User: The target is a phage tail protein: MAFKAKLVVAGKERNILSVDYGMLQETDASGRPSSISRGGKIHITVESTGDTDLFEWMTNSFERKDGSIVFLKRDSEATLKELKFKEAYIVKYQEDFDATGNQPLKETFTLSAKEIELGTGKHVNEWV

The starting antibody Fv, with heavy (HC) and light (LC) chains each numbered sequentially, is: VH: EVQLVESGGGLVQPGGSLRLSCAASGFGLFFSVIHWVRQAPGKGLEWVASIFVVIDDTSYADSVKGRFTISADTSKNTAYLQMNSLRAEDTAVYYCARDLGPVSGEISTVMAYWGQGTLVTVSS VL: DIQMTQSPSSLSASVGDRVTITCRASQSIDDELAWYQQKPGKAPKLLIYSASTLQSGVPSRFSGSRSGTDFTLTISSLQPEDFATYYCQQDYSDTLTFGQGTKVEIK

Predicted starting complex, target first:
């Protein structure tokens, strides 16, 4: 059994090639964990769609977007669940090309979202 | 760098309950598929349960359905196996395992990373 | 459930021997089969996935192949560290299943 994921943002779908989740605990000046726990970041690699939309999102430091990560089974292509994110901005961006292989252009970036919601009734985290 | 560490095994009477933990490090659990696999003494491997954590998509072997529950707490980066109504035949070393990661844009259910196991003994 | 039948259940071999282990699925599973190695007192280790793809860090003496519902693990030249129990496992279905195992012992 295999699962697929797609990024849906700004009216476009992109195939997710990899996705990972990280948590960051900030420390105060003494090196101890702060009383404010910051949400994690989603690290995503997608197949490029040939536009500059993600790059432009990254370079506009004040631009926040809503979107989703759609999970589906490989065979049915039916949506299993949708992980919605709100008020997200890209905090890291990299574009990769592998001239030695048949791989498509890839865009790797890190999202920081204020809220993430799973489906219609599950709230996962509130992020900074 | 990927590590899984099981805990919570021990001796329990038939009909009892036990909760196993699988603490993950070096990766985030949220987008992972986590499995529990058991091995009775001197026997082969038997799959028990799986969860795709982000969507809470669970599956169970028929032998444990209705008695065992797989779950995860992403804030602690830990998966769990709640085992109820335990029987002598549930005696085994219990391993947790993680998927291979994305391959060609798909998240496989292949068990690429394994913990060391924790022993559960169900005996009167 | 999809049954996975391994053969043989055990074998004895010498260092340098070519070893072949067979696993048969009770139905078509495409290439969705993995091979694991397990040493006594240790967790299983993934060797091969998708029937024939070698996991990173696994020596090239290991190979896998498929013919219909028959899957084969081959060790081209057995080494001392290869004495272990080997399991096949299908991941085609939501309900995963392992073969019974094949113990490879020193002759």
């Amino acid at each position: 059994m295999a699962f697929k994921a797609k990024l849906v943002v700004a009216g476009k779908e992109r195939n997710i090639l990899s996705v990972d989740y990280g948590m960051l605990q900030e420390t105060d000046a003494s090196g101890r964990p702060s009383s404010i726990s910051r949400g994690g970041k989603i690290h995503i690699t997608v197949e490029s769609t040939g536009d500059t939309d993600l790059f432009e999102w990254m370079t506009n430091s004040f631009e926040r977007k809503d979107g989703s990560i759609v999970f589906l089974k490989r065979d049915s292509e039916a949506t299993l669940k949708e992980l919605k994110f709100k008020e997200a901005y890209i905090v890291k961006y990299q574009e990769d090309f592998d001239a030695t292989g048949n791989q498509p252009l890839k865009e790797t970036f890190t999202l920081s979202a204020k809220e993430i919601e799973l489906g219609t009734g599950k709230h996962v985290n509130e992020w900074v | 760098e990927v590590q899984l560490v099981e805990s919570g095994g021990g001796l329990v009477q038939p009909g009892g309950s036990l909760r196993l933990s699988c603490a993950a490090s070096g990766f985030g659990l949220f987008f992972s598929v986590i499995h529990w696999v058991r091995q009775a003494p001197g026997k082969g491997l038997e799959w028990v349960a799986s969860i795709f954590v982000v969507i809470d998509d669970t599956s169970y072997a028929d032998s444990v359905k209705g008695r065992f529950t797989i779950s995860a707490d992403t804030s602690k980066n830990t998966a769990y196996l709640q085992m109820n109504s335990l029987r002598a035949e549930d005696t085994a070393v219990y391993y947790c395992a993680r998927d291979l990661g994305p391959v060609s844009g798909e998240i496989s259910t292949v068990m690429a990373y394994w913990g060391q196991g924790t022993l559960v003994t169900v005996s009167s | 459930d999809i049954q996975m039948t391994q053969s043989p259940s055990s074998l004895s071999a010498s260092v340098g021997d070519r070893v072949t282990i067979t696993c048969r699925a009770s139905q078509s599973i495409d290439d969705e089969l993995a091979w694991y190695q397990q040493k006594p007192g240790k967790a299983p280790k993934l060797l091969i996935y998708s029937a024939s793809t070698l996991q990173s860090g696994v020596p090239s003496r290991f190979s896998g192949s498929r013919s219909g519902t028959d899957f084969t693990l081959t060790i081209s030249s057995l080494q001392p560290e290869d004495f272990a129990t080997y399991y096949c496992q299908q991941d085609y279905s939501d309900t995963l299943t392992f073969g019974q195992g094949t113990k490879v012992e020193i002759k």

Every structure and outcome here is a prediction, with no binding measurements behind it.

Round 1 puts leucine in place of HC Phe30, which rests on target Tyr21, Leu83 and Val124, and threonine in place of HC Val54, which touches target Phe71. Would that hurt binding?

Advisor: Yes, it's predicted to hurt, and no reliable pose emerges. Either a smaller side chain or added polarity could suit this hydrophobic patch poorly.

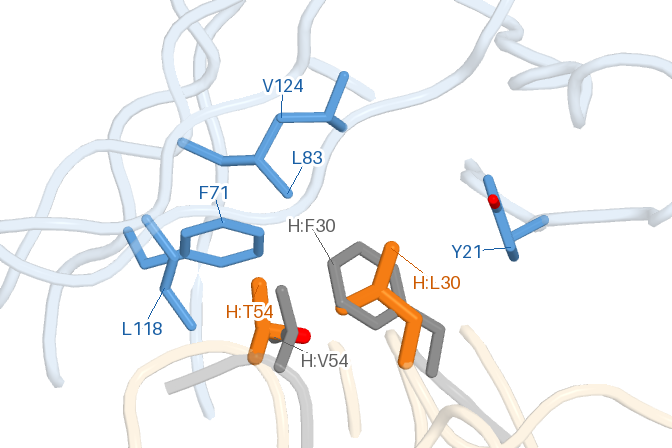
HC Phe30 to leucine and Val54 to threonine near target Tyr21, Phe71 and Leu83, with old side chains gray, new ones orange and target residues blue. Here and below, any dashes link polar atoms that lie close in one sampled model; the text follows the consensus of the predictions, so the two can differ.

User: Round 2 has methionine in place of HC Gly28, which grazes target Asp20, and tryptophan in place of HC Phe52, which meets target Phe3 and Phe71. Is that an upgrade?

Advisor: No, it's a large predicted downgrade, with the pose uncertain. Both changes add bulk, so crowding is plausible at either site.

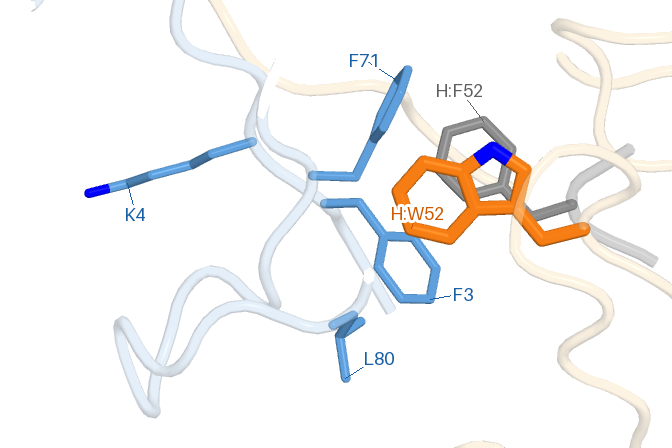
HC Phe52 to tryptophan near target Phe3 and Phe71.

User: Round 3 tries tryptophan in place of LC Tyr92, which brushes target Met1. Does binding weaken or strengthen?

Advisor: Neither; predicted binding is steady. Trp92 hydrogen-bonds to target Met1 through its backbone, so the larger ring seems to add little.

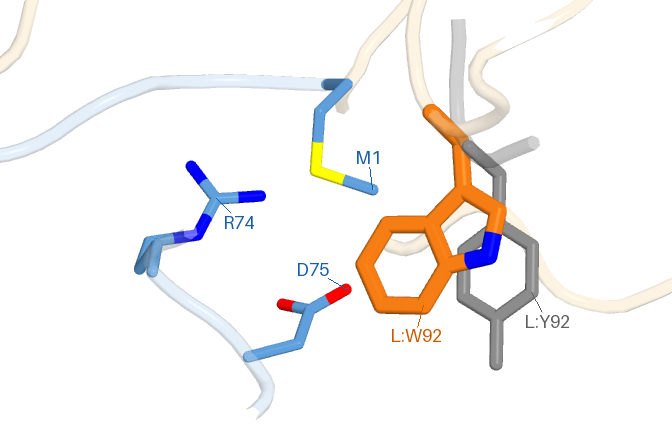
LC Tyr92 to tryptophan near target Met1.

User: Round 4 puts tyrosine in place of HC Glu106 and leucine in place of HC Ile107. Glu106 touches target Ala2 and Lys4 and salt-bridges target Arg74; Ile107 lies against target Phe3, their backbones hydrogen-bonded. Does this variant hold tighter?

Advisor: Seemingly not; its predicted grip stays similar. Leu107 preserves isoleucine's contacts, while Tyr106 keeps glutamate's neighbors without the salt bridge. Ring packing may offset that loss.

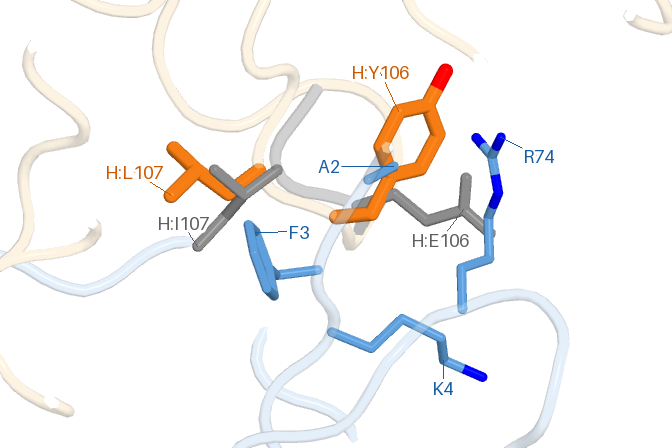
HC Glu106 to tyrosine and Ile107 to leucine near target Phe3 and Arg74.

User: In round 5, would tyrosine in place of HC Asp57, which hardly reaches target Phe3, hurt?

Advisor: No, it should help, according to the prediction, and this becomes the working design. Tyr57 packs against target Met1, Phe3, Lys73 and Leu80 and hydrogen-bonds to that lysine. Its ring probably covers nonpolar surface that the short, charged aspartate could not.

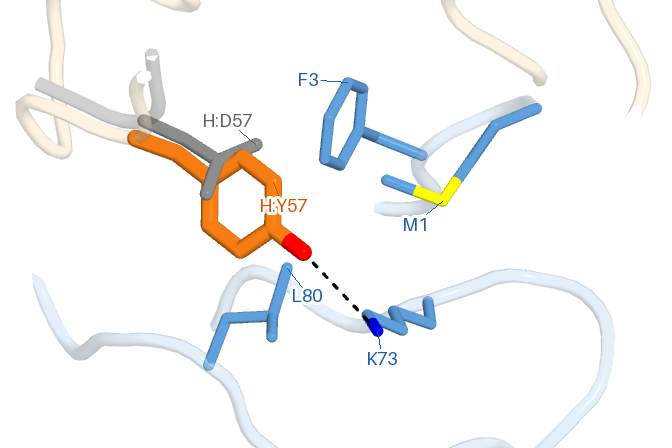
HC Asp57 to tyrosine near target Met1, Phe3, Lys73 and Leu80.

User: Round 6 has tyrosine in place of HC Phe31, nestled among target Val19, Asp20, Tyr21, Ile42 and Phe71, and leucine in place of HC Val54, beside target Phe71. Does that improve on the working design?

Advisor: No, it's a predicted downgrade, and the pose shifts. Tyr31 now contacts target Tyr21 and Gly22, hydrogen-bonding to the former's backbone. Leu54 touches target Tyr21 and Phe71, while HC Phe30 loses target Tyr21 and Leu83. The pocket may reject a hydroxyl, though leucine's bulk could also contribute.

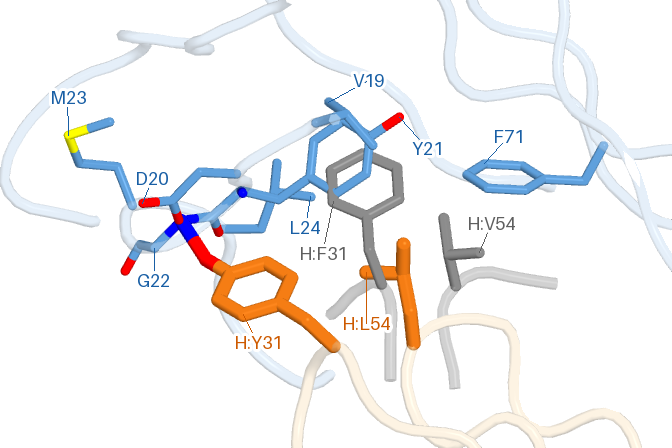
HC Phe31 to tyrosine and Val54 to leucine near target Tyr21 and Phe71.

User: Round 7 tries valine in place of HC Ile55, which contacts target Phe71, Leu80 and Lys81. Is binding weaker or stronger?

Advisor: Neither; it's expected to hold steady. Valine reaches the same residues, so a slightly smaller hydrophobic side chain apparently suffices.

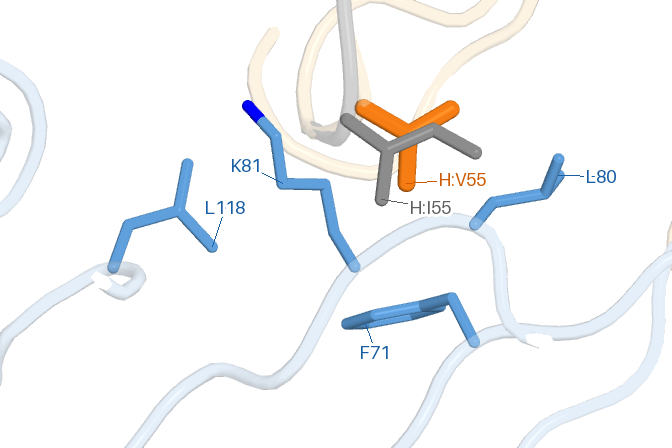
HC Ile55 to valine near target Phe71, Leu80 and Lys81.

User: Round 8 puts glutamate in place of that same Ile55, and arginine in place of HC Tyr57, which covers target Met1, Phe3, Lys73 and Leu80. Is the hold tighter?

Advisor: Seemingly not; its predicted grip loosens sharply, leaving no dependable pose. Both changes bring charge onto largely nonpolar surface, and arginine might also repel target Lys73.

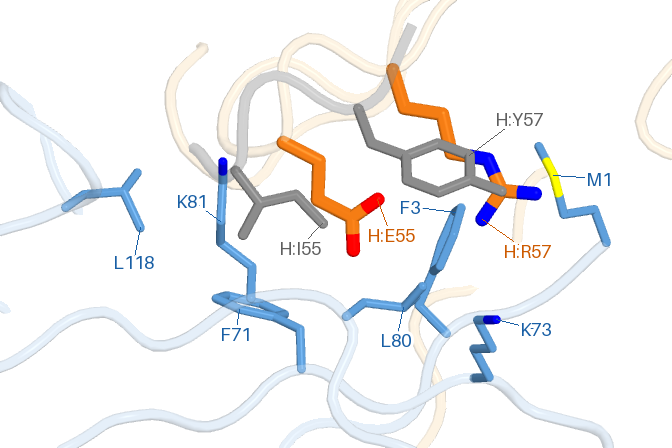
HC Ile55 to glutamate and Tyr57 to arginine near target Phe71, Lys73 and Leu80.

User: Round 9 has glutamate in place of HC Val33, which touches target Phe3, and histidine in place of LC Asp91, whose backbone bonds to target Met1. Would that hurt?

Advisor: Yes, it's predicted to hurt. His91 keeps the backbone bond, but Glu33 only skims target Phe3, and HC Thr109 loses its backbone bond to target Met1. A charge beside that ring may be unfavorable, though neither change is tested alone.

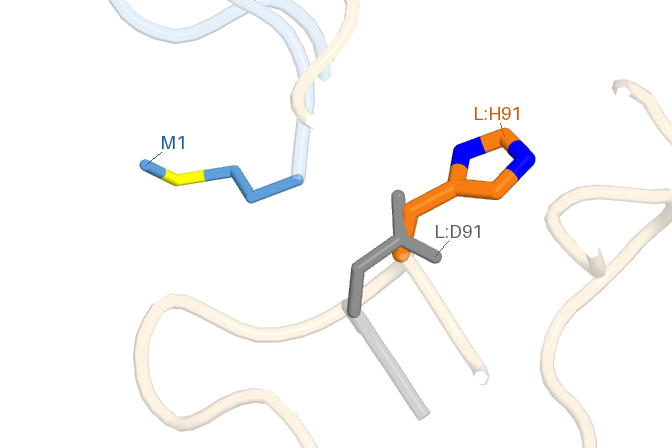
LC Asp91 to histidine near target Met1.

User: Round 10 puts lysine in place of HC Ile55, still against target Phe71, Leu80 and Lys81, and tyrosine in place of HC Glu106, paired with target Arg74. Is this an upgrade?

Advisor: No, it's a steep predicted downgrade, without a trustworthy pose. Tyr106 was tolerated in round 4's pair, so suspicion falls on lysine, which brings positive charge to a greasy patch beside target Lys81.

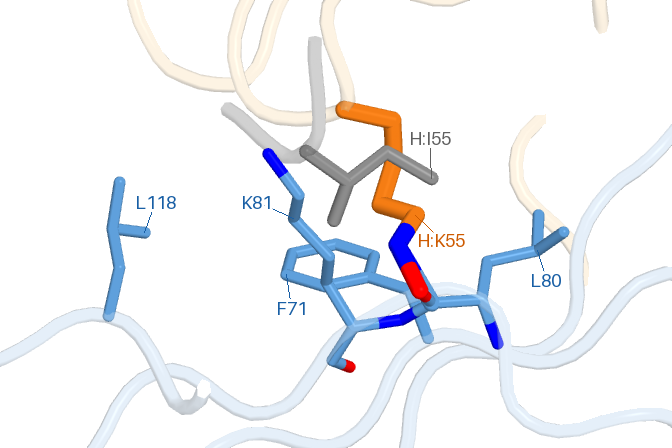
HC Ile55 to lysine near target Phe71, Leu80 and Lys81.

User: Round 11 tries phenylalanine in place of HC Ile107, now just backbone-bonded to target Phe3, and aspartate in place of LC Glu32, salt-bridged to target Arg74. Does binding weaken or strengthen?

Advisor: It's predicted to strengthen, and both changes enter the working design. Both interactions survive, and Phe107 adds packing against target Phe3, Lys4, Ala5 and Val19. That coverage may explain the gain, though aspartate could contribute. Meanwhile, LC Ser93 gains a backbone bond to target Met1, HC Tyr57 loses target Lys73, and LC Asp30 nears the like-charged target Asp75.

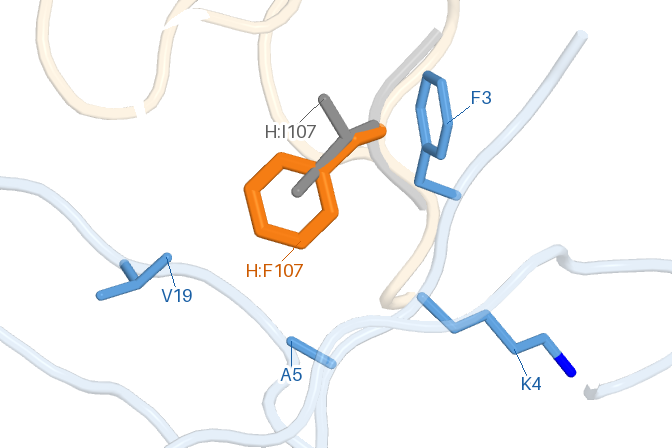
HC Ile107 to phenylalanine near target Phe3, Lys4, Ala5 and Val19.

User: In round 12, does methionine in place of HC Pro102, which rests on target Ser18, give a tighter hold?

Advisor: Seemingly yes, in the prediction, so the working design takes it. Met102 spans target Ile16, Leu17 and Ser18, and HC Tyr57 regains target Lys73. The long, flexible side chain probably reaches hydrophobic surface that proline cannot.

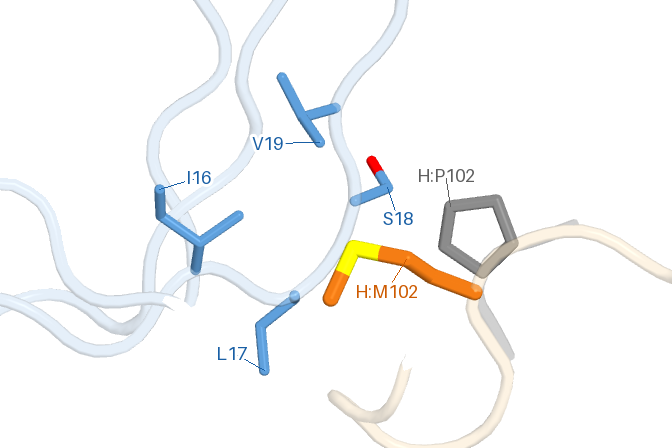
HC Pro102 to methionine near target Ile16, Leu17 and Ser18, with the old binder laid onto the new pose.

User: Round 13 has tyrosine in place of HC Asp56, salt-bridged to target Lys122, and valine in place of HC Phe107, which covers target Phe3, Lys4, Ala5, Val19 and Phe71. Would binding suffer?

Advisor: Yes, it's predicted to suffer. Tyr56 finds no lasting contact, and Val107 keeps only the backbone bond to target Phe3. Losing the salt bridge, the ring's packing or both could be responsible.

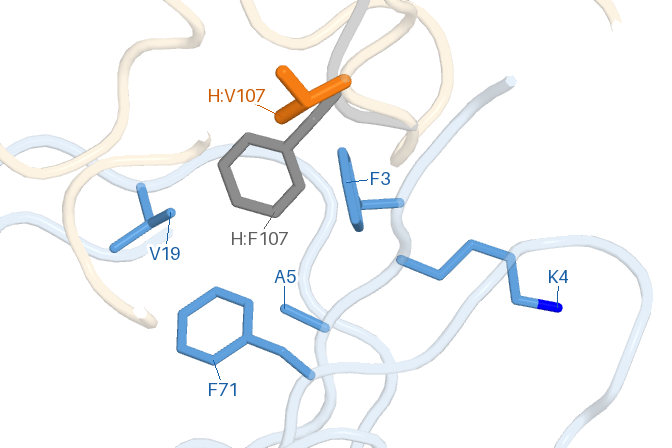
HC Phe107 to valine near target Phe3, Val19 and Phe71.

User: In round 14, is leucine in place of LC Asp94, which salt-bridges target Lys73, an upgrade?

Advisor: No, it's a predicted downgrade. Leu94 touches target Met1 and Phe3, but the salt bridge disappears, HC Tyr57 loses target Lys73 and HC Ile55 loses target Leu80. Aspartate may hold that lysine where the tyrosine can engage it.

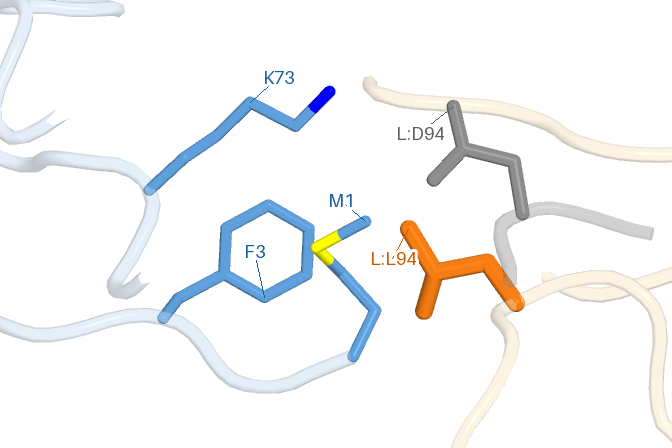
LC Asp94 to leucine near target Met1, Phe3 and Lys73.

User: Round 15 puts lysine in place of HC Ser32, which has no stable target contact, and serine in place of HC Thr109, now only grazing target Met1. Is binding weaker or stronger?

Advisor: Stronger, by prediction, and both join the working design. Lys32 salt-bridges target Asp20, and Ser109 hydrogen-bonds to the backbone of target Met1, although HC Phe107 loses target Lys4 and Ala5. Lysine supplies a complementary charge and the smaller serine may fit closer; their shares can't be separated.

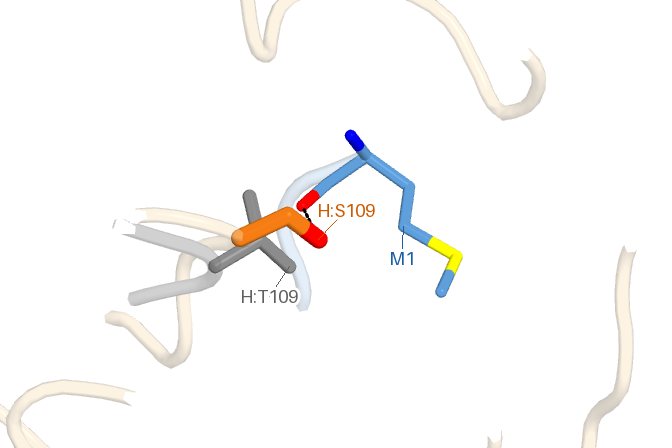
HC Thr109 to serine near target Met1.

User: Round 16 tries isoleucine in place of HC Val33, now just brushing target Met1, and tyrosine in place of LC Asp91, backbone-bonded to that methionine. Does it hold tighter?

Advisor: Seemingly not; the modelled grip stays similar. Ile33 touches target Phe3 and Tyr91 keeps the backbone bond. That bond persists with every side chain tried there, hinting that glutamate was round 9's problem.

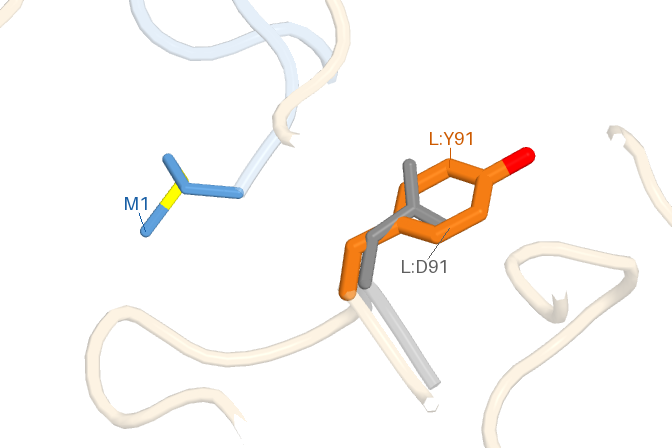
LC Asp91 to tyrosine near target Met1.

User: Which design comes out best?

Advisor: The round 15 design, carrying HC Lys32, Tyr57, Met102, Phe107 and Ser109 with LC Asp32. It has a confidently modelled interface and is predicted to bind far better than the start.

Its sequence is: VH: EVQLVESGGGLVQPGGSLRLSCAASGFGLFFKVIHWVRQAPGKGLEWVASIFVVIDYTSYADSVKGRFTISADTSKNTAYLQMNSLRAEDTAVYYCARDLGMVSGEFSSVMAYWGQGTLVTVSS VL: DIQMTQSPSSLSASVGDRVTITCRASQSIDDDLAWYQQKPGKAPKLLIYSASTLQSGVPSRFSGSRSGTDFTLTISSLQPEDFATYYCQQDYSDTLTFGQGTKVEIK

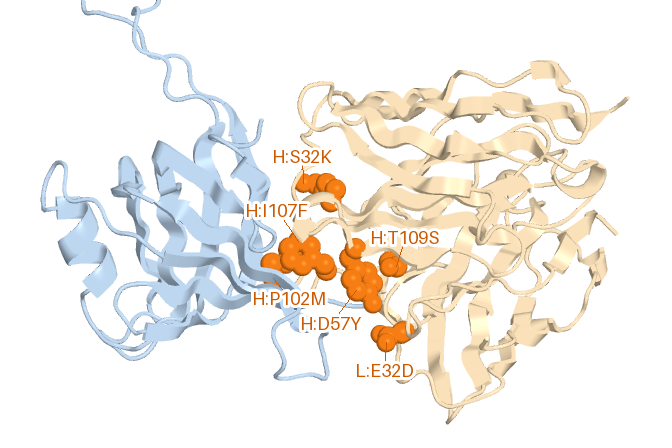
The final complex, target pale blue and binder pale orange, with side chains that differ from the start as orange spheres.

User: What does this target want from a binder?

Advisor: The predictions favor a hydrophobic center over target Phe3, Val19, Tyr21 and Phe71: phenylalanines at HC 30, 31, 52 and 107, valine at HC 54, and isoleucine or valine at HC 55. Tyrosine at HC 57 and methionine at HC 102 extend that coverage, each helping on its own.

Around it, they favor complementary charges: HC Lys32 facing target Asp20, LC Asp94 facing target Lys73, and LC Asp32 facing target Arg74, where HC Glu106 seems more replaceable. Backbone hydrogen bonds secure target Met1 and Phe3, with serine favored at HC 109.

They argue against replacing LC Asp94's charge with leucine and, on evidence from paired changes, against charges at HC 33, 55 or 57, smaller side chains at HC 30 or 107, and larger rings at HC 31 or 52.